# Mutating a nanobody against a cytochrome b5 heme-binding domain protein

The target was a yeast protein containing a cytochrome b5 heme-binding domain: MTRSQLALYNGEDKPEMYVAIKGYVYDVTSNAKSYGPGKAYHSLVARDCSRMLGMNILNVAKLYPEDGNSATNEPNHRRSEIDTWSVSDLTERQQATVDKWELFFKKRYRIVAVIVDHGFKTV

The starting nanobody (VHH) was: EVQLQASGGGLVQAGGSLRLSCAASRSISSFFRTGWYRQAPGKQRELVASIWDDGDTDYPDSVKGRFAISRDNAENTVYLQMNSLKPEDTAVYYCNTITDEMRSFWGQGTQVTVSS

Predicted complex (target, then binder):
Amino acid sequence: MTRSQLALYNGEDKPEMYVAIKGYVYDVTSNAKSYGPGKAYHSLVARDCSRMLGMNILNVAKLYPEDGNSATNEPNHRRSEIDTWSVSDLTERQQATVDKWELFFKKRYRIVAVIVDHGFKTV
Amino acid sequence: EVQLQASGGGLVQAGGSLRLSCAASRSISSFFRTGWYRQAPGKQRELVASIWDDGDTDYPDSVKGRFAISRDNAENTVYLQMNSLKPEDTAVYYCNTITDEMRSFWGQGTQVTVSS
């Protein structure tokens, strides 16, 4: 599955809601109370959210603070939208946090796909 | 729903200690992560302690070695022991939990003031 395909699984464009962690795509459709539109964790949906989980941040615009307030133009948010998963620059504590979340998802949700285009240029 | 009640704040001299309590309205055994956050005026809220469902804890460097998070499942309460307090620890402290259903709940704040 590509990141562009994943972006459709937001519960609106497609009825399913998917969340990816470390490249593995989880089906979270059964938990609309947490992931549905307007719910606390909806910002994780339809993306690989590894960086968000490691940083303890639900607002995508804050993942790269120099770009943090440019919410009105999709090209200006490109770094935050395409790089919601990079964890190599995070501290060891933050990377361990991602691993805690990955175990949590593996216990609760089915893996339905793997992301094939991490680290590729965006269009 | 989960209701969290944070308490134990107050005024303390630098070098002193306080213990904060976060009492939950239901069993804390269903909590995936419980954390203590603090927010000083004009600053962003920051995480200062976490305890995970497997019992692991973590802390940012600013409080490591001085703060200790623990839980008592029988009392449905999570504690933050704060030692060697500094004026920069002055803030409103909040507890937060993320449940095993991926639900997030916040307690009311408790003020901690550390005088120099």
């Amino acid at each position: 599955m590509t990141r562009s395909q994943l972006a459709l699984y937001n519960g609106e464009d497609k009825p399913e809601m998917y969340v990816a962690i470390k490249g593995y795509v989880y089906d979270v459709t059964s938990n609309a109370k947490s992931y549905g539109p307007g719910k606390a964790y909806h910002s994780l949906v339809a993306r690989d959210c590894s960086r968000m989980l490691g940083m303890n941040i639900l607002n995508v615009a804050k993942l790269y603070p120099e770009d943090g307030n440019s919410a009105t133009n999709e090209p200006n948010h490109r770094r935050s939208e395409i790089d919601t998963w990079s964890v190599s620059d995070l501290t060891e504590r933050q990377q361990a946090t991602v691993d805690k979340w990955e175990l949590f998802f593996k216990k609760r949700y089915r893996i339905v796909a793997v992301i094939v285009d991490h680290g590729f240029k965006t269009v | 729903e989960v209701q969290l009640q944070a308490s134990g704040g107050g005024l303390v001299q630098a070098g002193g200690s306080l213990r904060l309590s976060c009492a939950a309205s239901r069993s804390i055994s269903s909590f995936f992560r419980t954390g203590w956050y603090r927010q000083a005026p004009g600053k962003q809220r920051e995480l200062v302690a976490s305890i995970w469902d497997d019992g692991d804890t973590d802390y940012p460097d600013s409080v490591k070695g001085r703060f200790a998070i623990s839980r008592d499942n029988a009392e449905n309460t999570v504690y933050l022991q704060m030692n060697s307090l500094k004026p920069e620890d002055t803030a409103v402290y909040y507890c937060n939990t993320i449940t095993d259903e991926m639900r997030s709940f916040w307690g009311q704040g408790t003020q901690v003031t550390v005088s120099s």

The site on the target combined helical residues (Lys33, Ser34, Tyr35, Arg93, Thr97, Lys100, Trp101, Phe104, Phe105, Arg108) with loop residues (Asn31, Ala40, Tyr41, Asn56, Leu58, Tyr109). Numbering is sequential along each chain.

None of these binders was made or assayed; all structures and binding effects were computed. Each design was compared with its parent, the best design up to that point.

## 1. F32W/S104L

The binder's Phe32, in CDR1, packed against target Lys100, Trp101 and Phe104, while Ser104, in CDR3, lay against target Tyr41. The calculation favored the pair, which became the parent. Trp32 kept the same partners, and Leu104 reached target Ala40 as well as Tyr41. Both larger side chains probably buried more nonpolar surface, though their contributions were not separated.

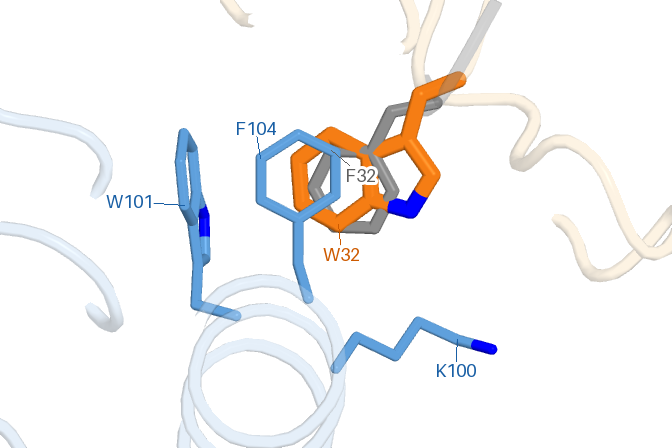
F32W beside target Lys100, Trp101 and Phe104, with the old side chain gray, the new one orange and the target's residues blue. The close-ups each come from a single predicted structure, whose polar contacts are dashed; the text follows the consensus of the predictions, so the two can differ.

## 2. R33H/Y59S

Arg33 of the binder's CDR1 hydrogen-bonded to target Asn56, and Tyr59 of CDR2 only grazed target Arg93. The modelled interaction got weaker, so the parent stayed. His33 rested on target Ile57 instead, while Ser59 remained peripheral. The binder's framework Tyr37 also lost its hydrogen bond to Asn56. Either mutation could have been responsible.

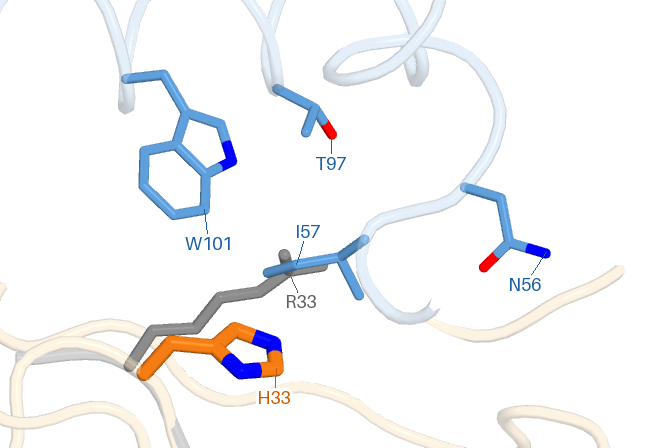
R33H with target Asn56, Ile57, Thr97 and Trp101.

## 3. M102Q

In CDR3, the binder's Met102 sat among target Ser34, Tyr35, Tyr41, Trp101, Phe104 and Phe105, with a backbone hydrogen bond to Ser34. Glutamine was expected to help and was carried forward. It kept the backbone bond and most of the packing, and added hydrogen bonds to target Tyr35 and Tyr109. The binder's Asp100 also gained a salt bridge to target Arg108. The amide apparently satisfied tyrosine hydroxyls within an otherwise greasy pocket.

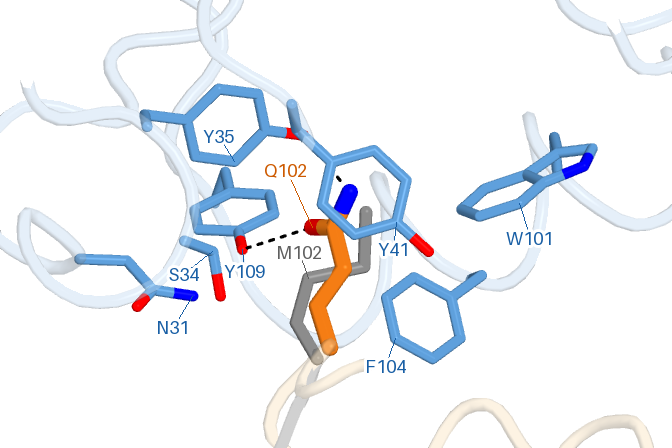
M102Q among target Asn31, Ser34, Tyr35, Tyr41, Trp101, Phe104 and Tyr109.

## 4. D100L/E101Y

The binder's Asp100 held target Arg108 through a salt bridge and a backbone hydrogen bond, and Glu101 made a backbone hydrogen bond to target Asn31. This design was strongly disfavored by the calculation and was dropped. Neither new residue kept a stable contact, and the binder's Gln102 lost its packing on target Tyr41. Two hydrophobic side chains probably suited this polar edge poorly.

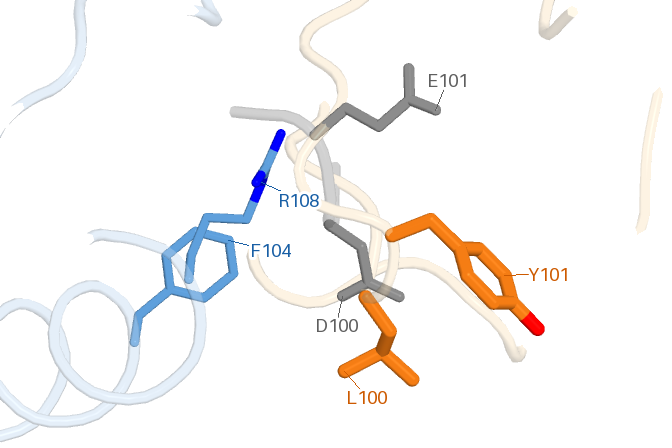
D100L/E101Y near target Phe104 and Arg108.

## 5. T99H

Thr99, in the binder's CDR3, just brushed target Phe104. Histidine was expected to hurt badly and was not kept. It found no lasting partner, and the binder's Gln102 lost its backbone bond to target Ser34 and its packing on Tyr35 and Tyr41. Threonine may have supported the loop's shape in a way the larger ring could not.

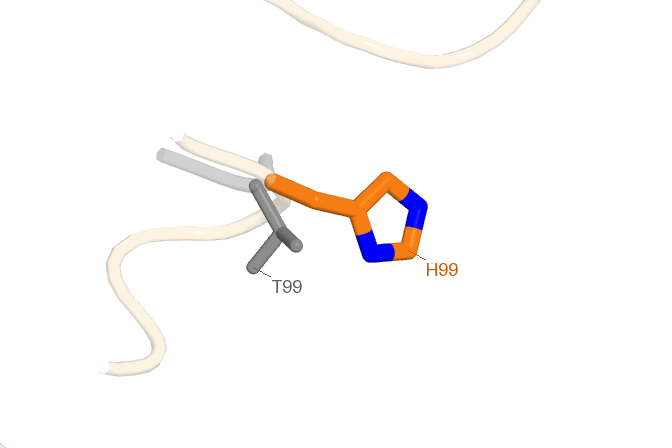
T99H, with no target residue close enough to be drawn.

## 6. R103Y

The binder's Arg103, also in CDR3, lay near the like charge of target Lys33. With tyrosine, the modelled interaction became much weaker, and the parent was retained. Tyr103 packed on Lys33, but neighboring Gln102 lost contact with target Tyr41. Disturbing the loop may have cost more than relieving the repulsion gained.

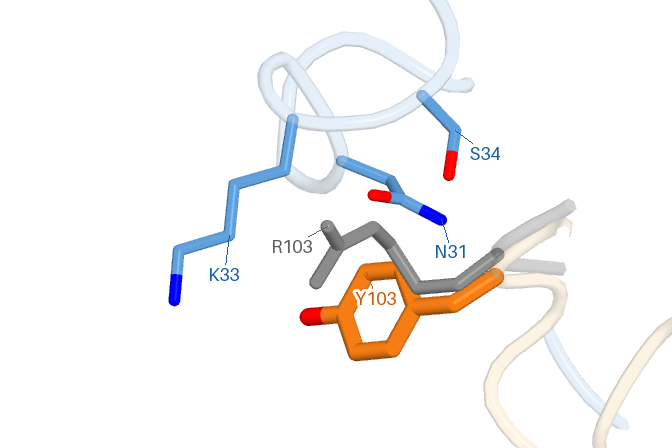
R103Y beside target Asn31, Lys33 and Ser34.

## 7. W32L/Y59D

The binder's Trp32 covered target Lys100, Trp101 and Phe104, whereas Tyr59 hardly reached target Arg93. The calculation disfavored the combination, leaving the parent in place. Leu32 no longer touched Lys100, and although Asp59 made a backbone hydrogen bond to Arg93, the binder's Asp58 and Asp100 lost their salt bridges. Reduced coverage by leucine was one plausible cause, but it was not tested alone.

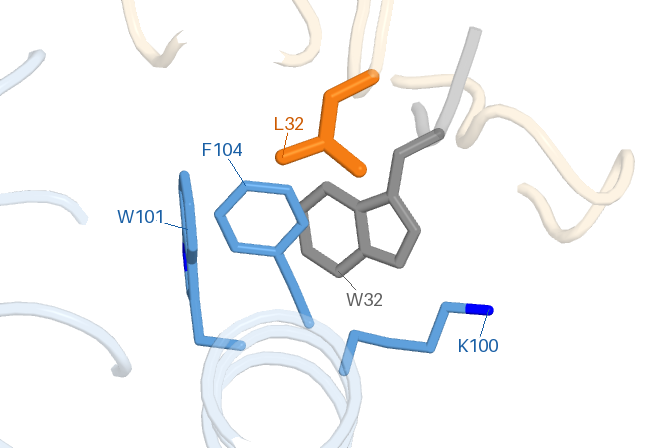
W32L against target Lys100, Trp101 and Phe104.

## 8. W52F/D58Y

In the binder's CDR2, Trp52 packed on target Thr97 and Lys100, and Asp58 both packed and formed a salt bridge with target Arg93. Together the mutations were expected to hurt considerably, and neither was kept. Phe52 reached only Lys100, and Tyr58 lay on Arg93 without the charge pairing. The smaller ring at 52 or the added bulk at 58 may have fitted the helix poorly.

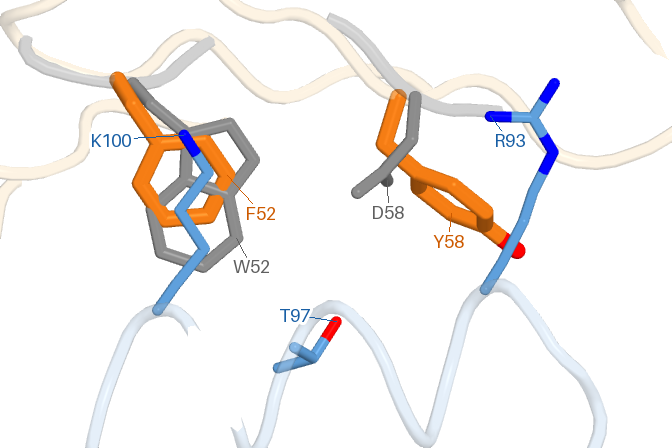
W52F/D58Y with target Arg93, Thr97 and Lys100.

## 9. D58S

The binder's Asp58, salt-bridged to target Arg93, was here mutated alone. The modelled interaction got stronger, and this design became the parent. Ser58 still packed on Arg93, but no new contact explained the gain. The salt bridge may not have repaid the cost of partly removing water from the aspartate.

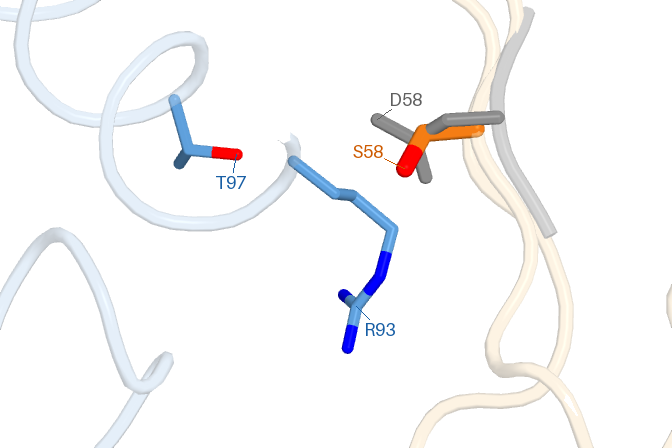
D58S beside target Arg93 and Thr97.

## 10. W52Y/Q102M

In the parent, Trp52 rested on target Lys100, and Gln102 hydrogen-bonded to target Ser34, Tyr35 and Tyr109. The calculation strongly disfavored the double mutant, which was set aside. The binder shifted: Tyr52 moved to target Arg93, and Asp56 traded its salt bridge with Lys100 for one with Arg93. Met102 made a backbone bond to target Tyr41 but lacked glutamine's hydrogen bonds. Either mutation might have loosened the original pose.

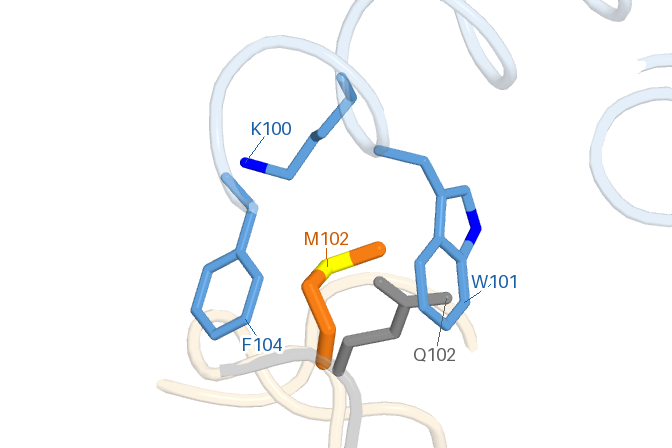
Q102M with target Lys100, Trp101 and Phe104, the old binder laid onto the new pose.

## 11. R33G

This mutation removed the side chain of the binder's Arg33, which hydrogen-bonded to target Asn56. The modelled interaction weakened sharply, and the parent stood. Gly33 held no stable contact, and the pose shifted. Glycine may have made CDR1 too flexible or left a gap beside the binder's Trp32.

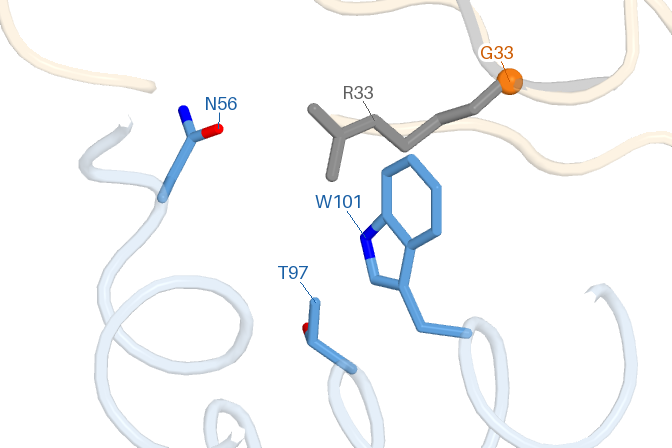
R33G near target Asn56, Thr97 and Trp101.

## 12. R33Q

The same binder arginine, bonded to target Asn56, was replaced with glutamine. The modelled interaction was essentially unchanged, so arginine was retained. Gln33 had no persistent target contact either. The bond to Asn56 therefore seemed dispensable, suggesting that glycine's penalty came from having no side chain at all.

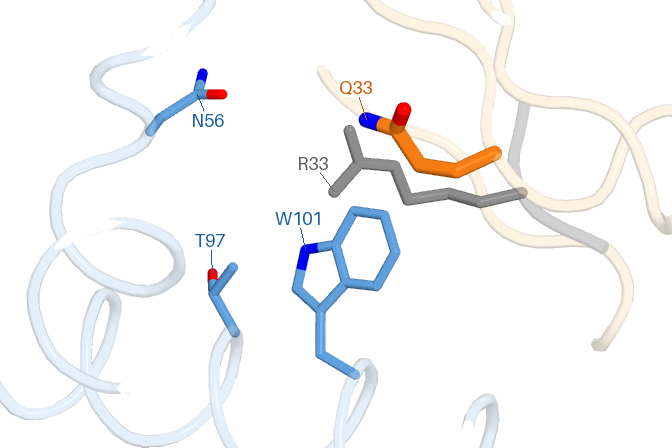
R33Q near target Asn56, Thr97 and Trp101.

## 13. Q102L

The binder's Gln102 combined aromatic packing with side-chain hydrogen bonds to target Tyr35 and Tyr109. Leucine was expected to hurt greatly and was discarded. It preserved the packing and the backbone bond to target Ser34, but both tyrosine bonds disappeared, as did the salt bridge from binder Asp100 to target Arg108. Filling the pocket was apparently not enough.

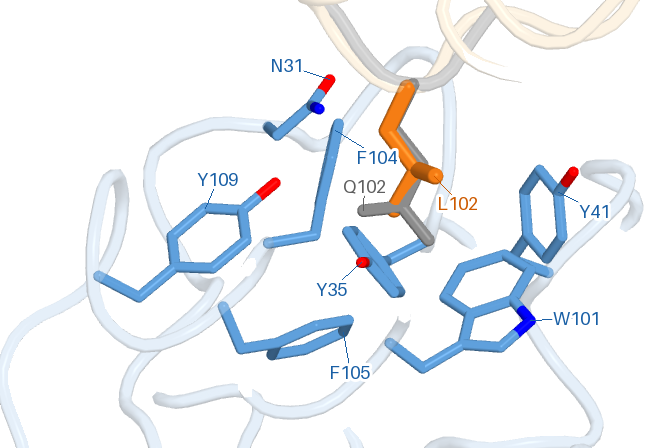
Q102L among target Asn31, Tyr35, Tyr41, Trp101, Phe104, Phe105 and Tyr109.

## 14. Q102M

Methionine, this time alone, replaced the binder glutamine that bonded to target Tyr35 and Tyr109. It was heavily disfavored by the calculation, and the parent stayed. Met102 packed more widely, adding target Ser34 and Phe105, yet lost the same hydrogen bonds and neighboring salt bridge as leucine. Polar pairing again seemed to outweigh extra packing.

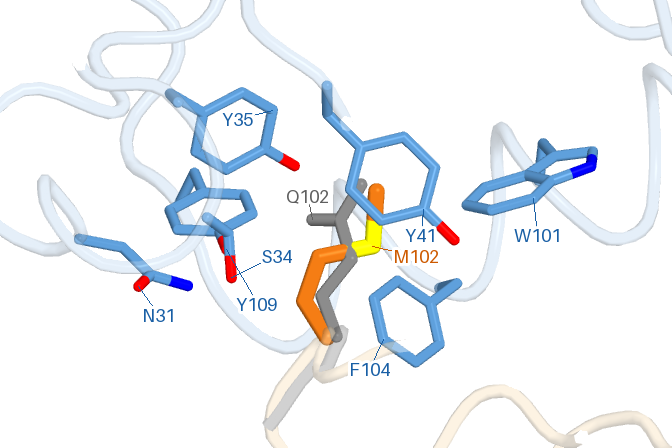
Q102M among target Asn31, Ser34, Tyr35, Tyr41, Trp101, Phe104 and Tyr109.

## 15. D54L

Asp54, in the binder's CDR2, formed a salt bridge with target Lys100. Leucine made the modelled interaction far weaker and was not adopted. The binder could not be placed reliably, so its new contacts were unknown. The charge pair may have helped anchor CDR2.

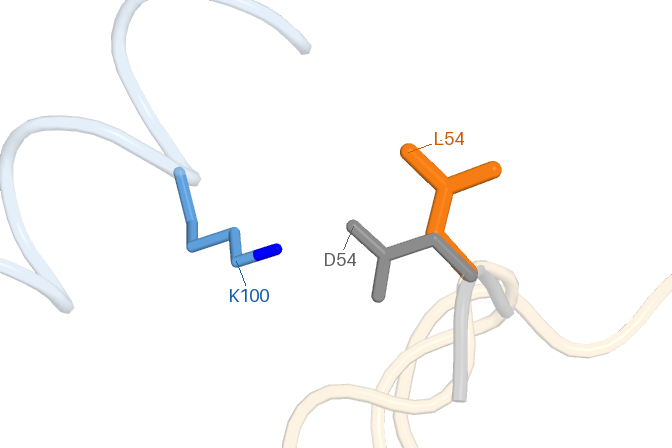
D54L beside target Lys100, the variant laid onto the parent's pose.

## 16. T99I

The binder's Thr99, in marginal contact with target Phe104, became isoleucine. The calculation came out strongly against it, and threonine was kept. The binder adopted a different pose, in which Ile99 had no stable partner. Isoleucine shares threonine's branching, so small size or the hydroxyl probably mattered to the loop.

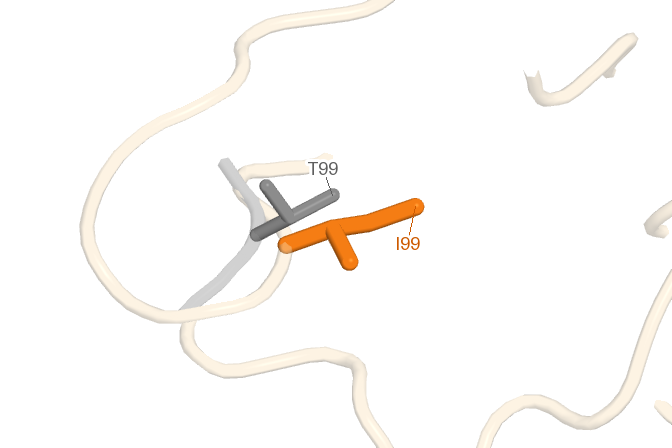
T99I, with the old binder laid onto the new pose and no target residue close enough to be drawn.

## 17. Q102I

Isoleucine replaced the binder's Gln102, the partner of target Ser34, Tyr35 and Tyr109. The mutation was expected to hurt severely, and the parent remained. No reliable pose emerged. Like leucine and methionine, isoleucine had no amide to offer the tyrosines, and its branching may also have strained the loop.

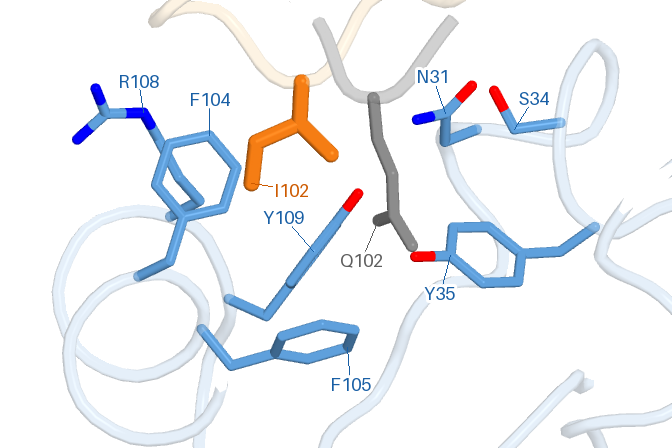
Q102I with target Asn31, Ser34, Tyr35, Phe104, Phe105, Arg108 and Tyr109.

## What the predictions favored

Design 9, carrying F32W/D58S/M102Q/S104L, was the best overall, with a confidently modelled interface and far stronger predicted binding than the start.

Its sequence was: EVQLQASGGGLVQAGGSLRLSCAASRSISSFWRTGWYRQAPGKQRELVASIWDDGDTSYPDSVKGRFAISRDNAENTVYLQMNSLKPEDTAVYYCNTITDEQRLFWGQGTQVTVSS

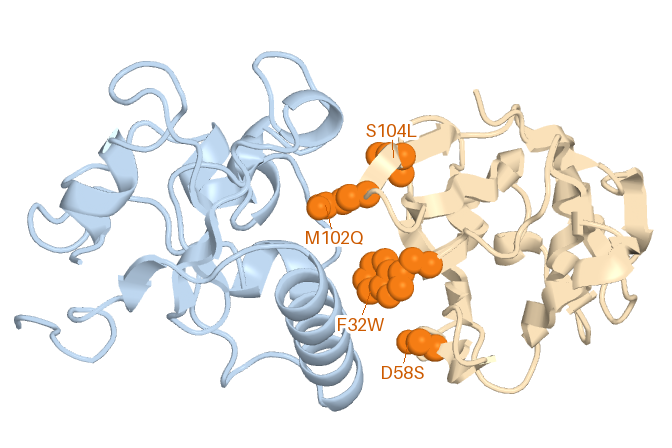
The final complex, with the target pale blue, the binder pale orange and side chains that differ from the start as orange spheres.

The predictions favored a binder with glutamine at 102, reaching into the target's aromatic pocket and hydrogen-bonding to Tyr35 and Tyr109. Around it, they favored tryptophan at 32 over target Lys100, Trp101 and Phe104, and leucine at 104 against target Ala40 and Tyr41, although these two were only introduced together. The favored binder also met target Lys100 with Trp52, Asp54 and Asp56, and target Arg108 with Asp100. Opposite target Arg93, a small neutral serine at 58 was preferred to a salt bridge.

The calculations advised against hydrophobic replacements at binder positions 54 and 102 or at 100 and 101 together, glycine at 33, and tyrosine at 103. Larger residues were also disfavored at 99, where a threonine that scarcely met the target probably helped hold CDR3 in shape.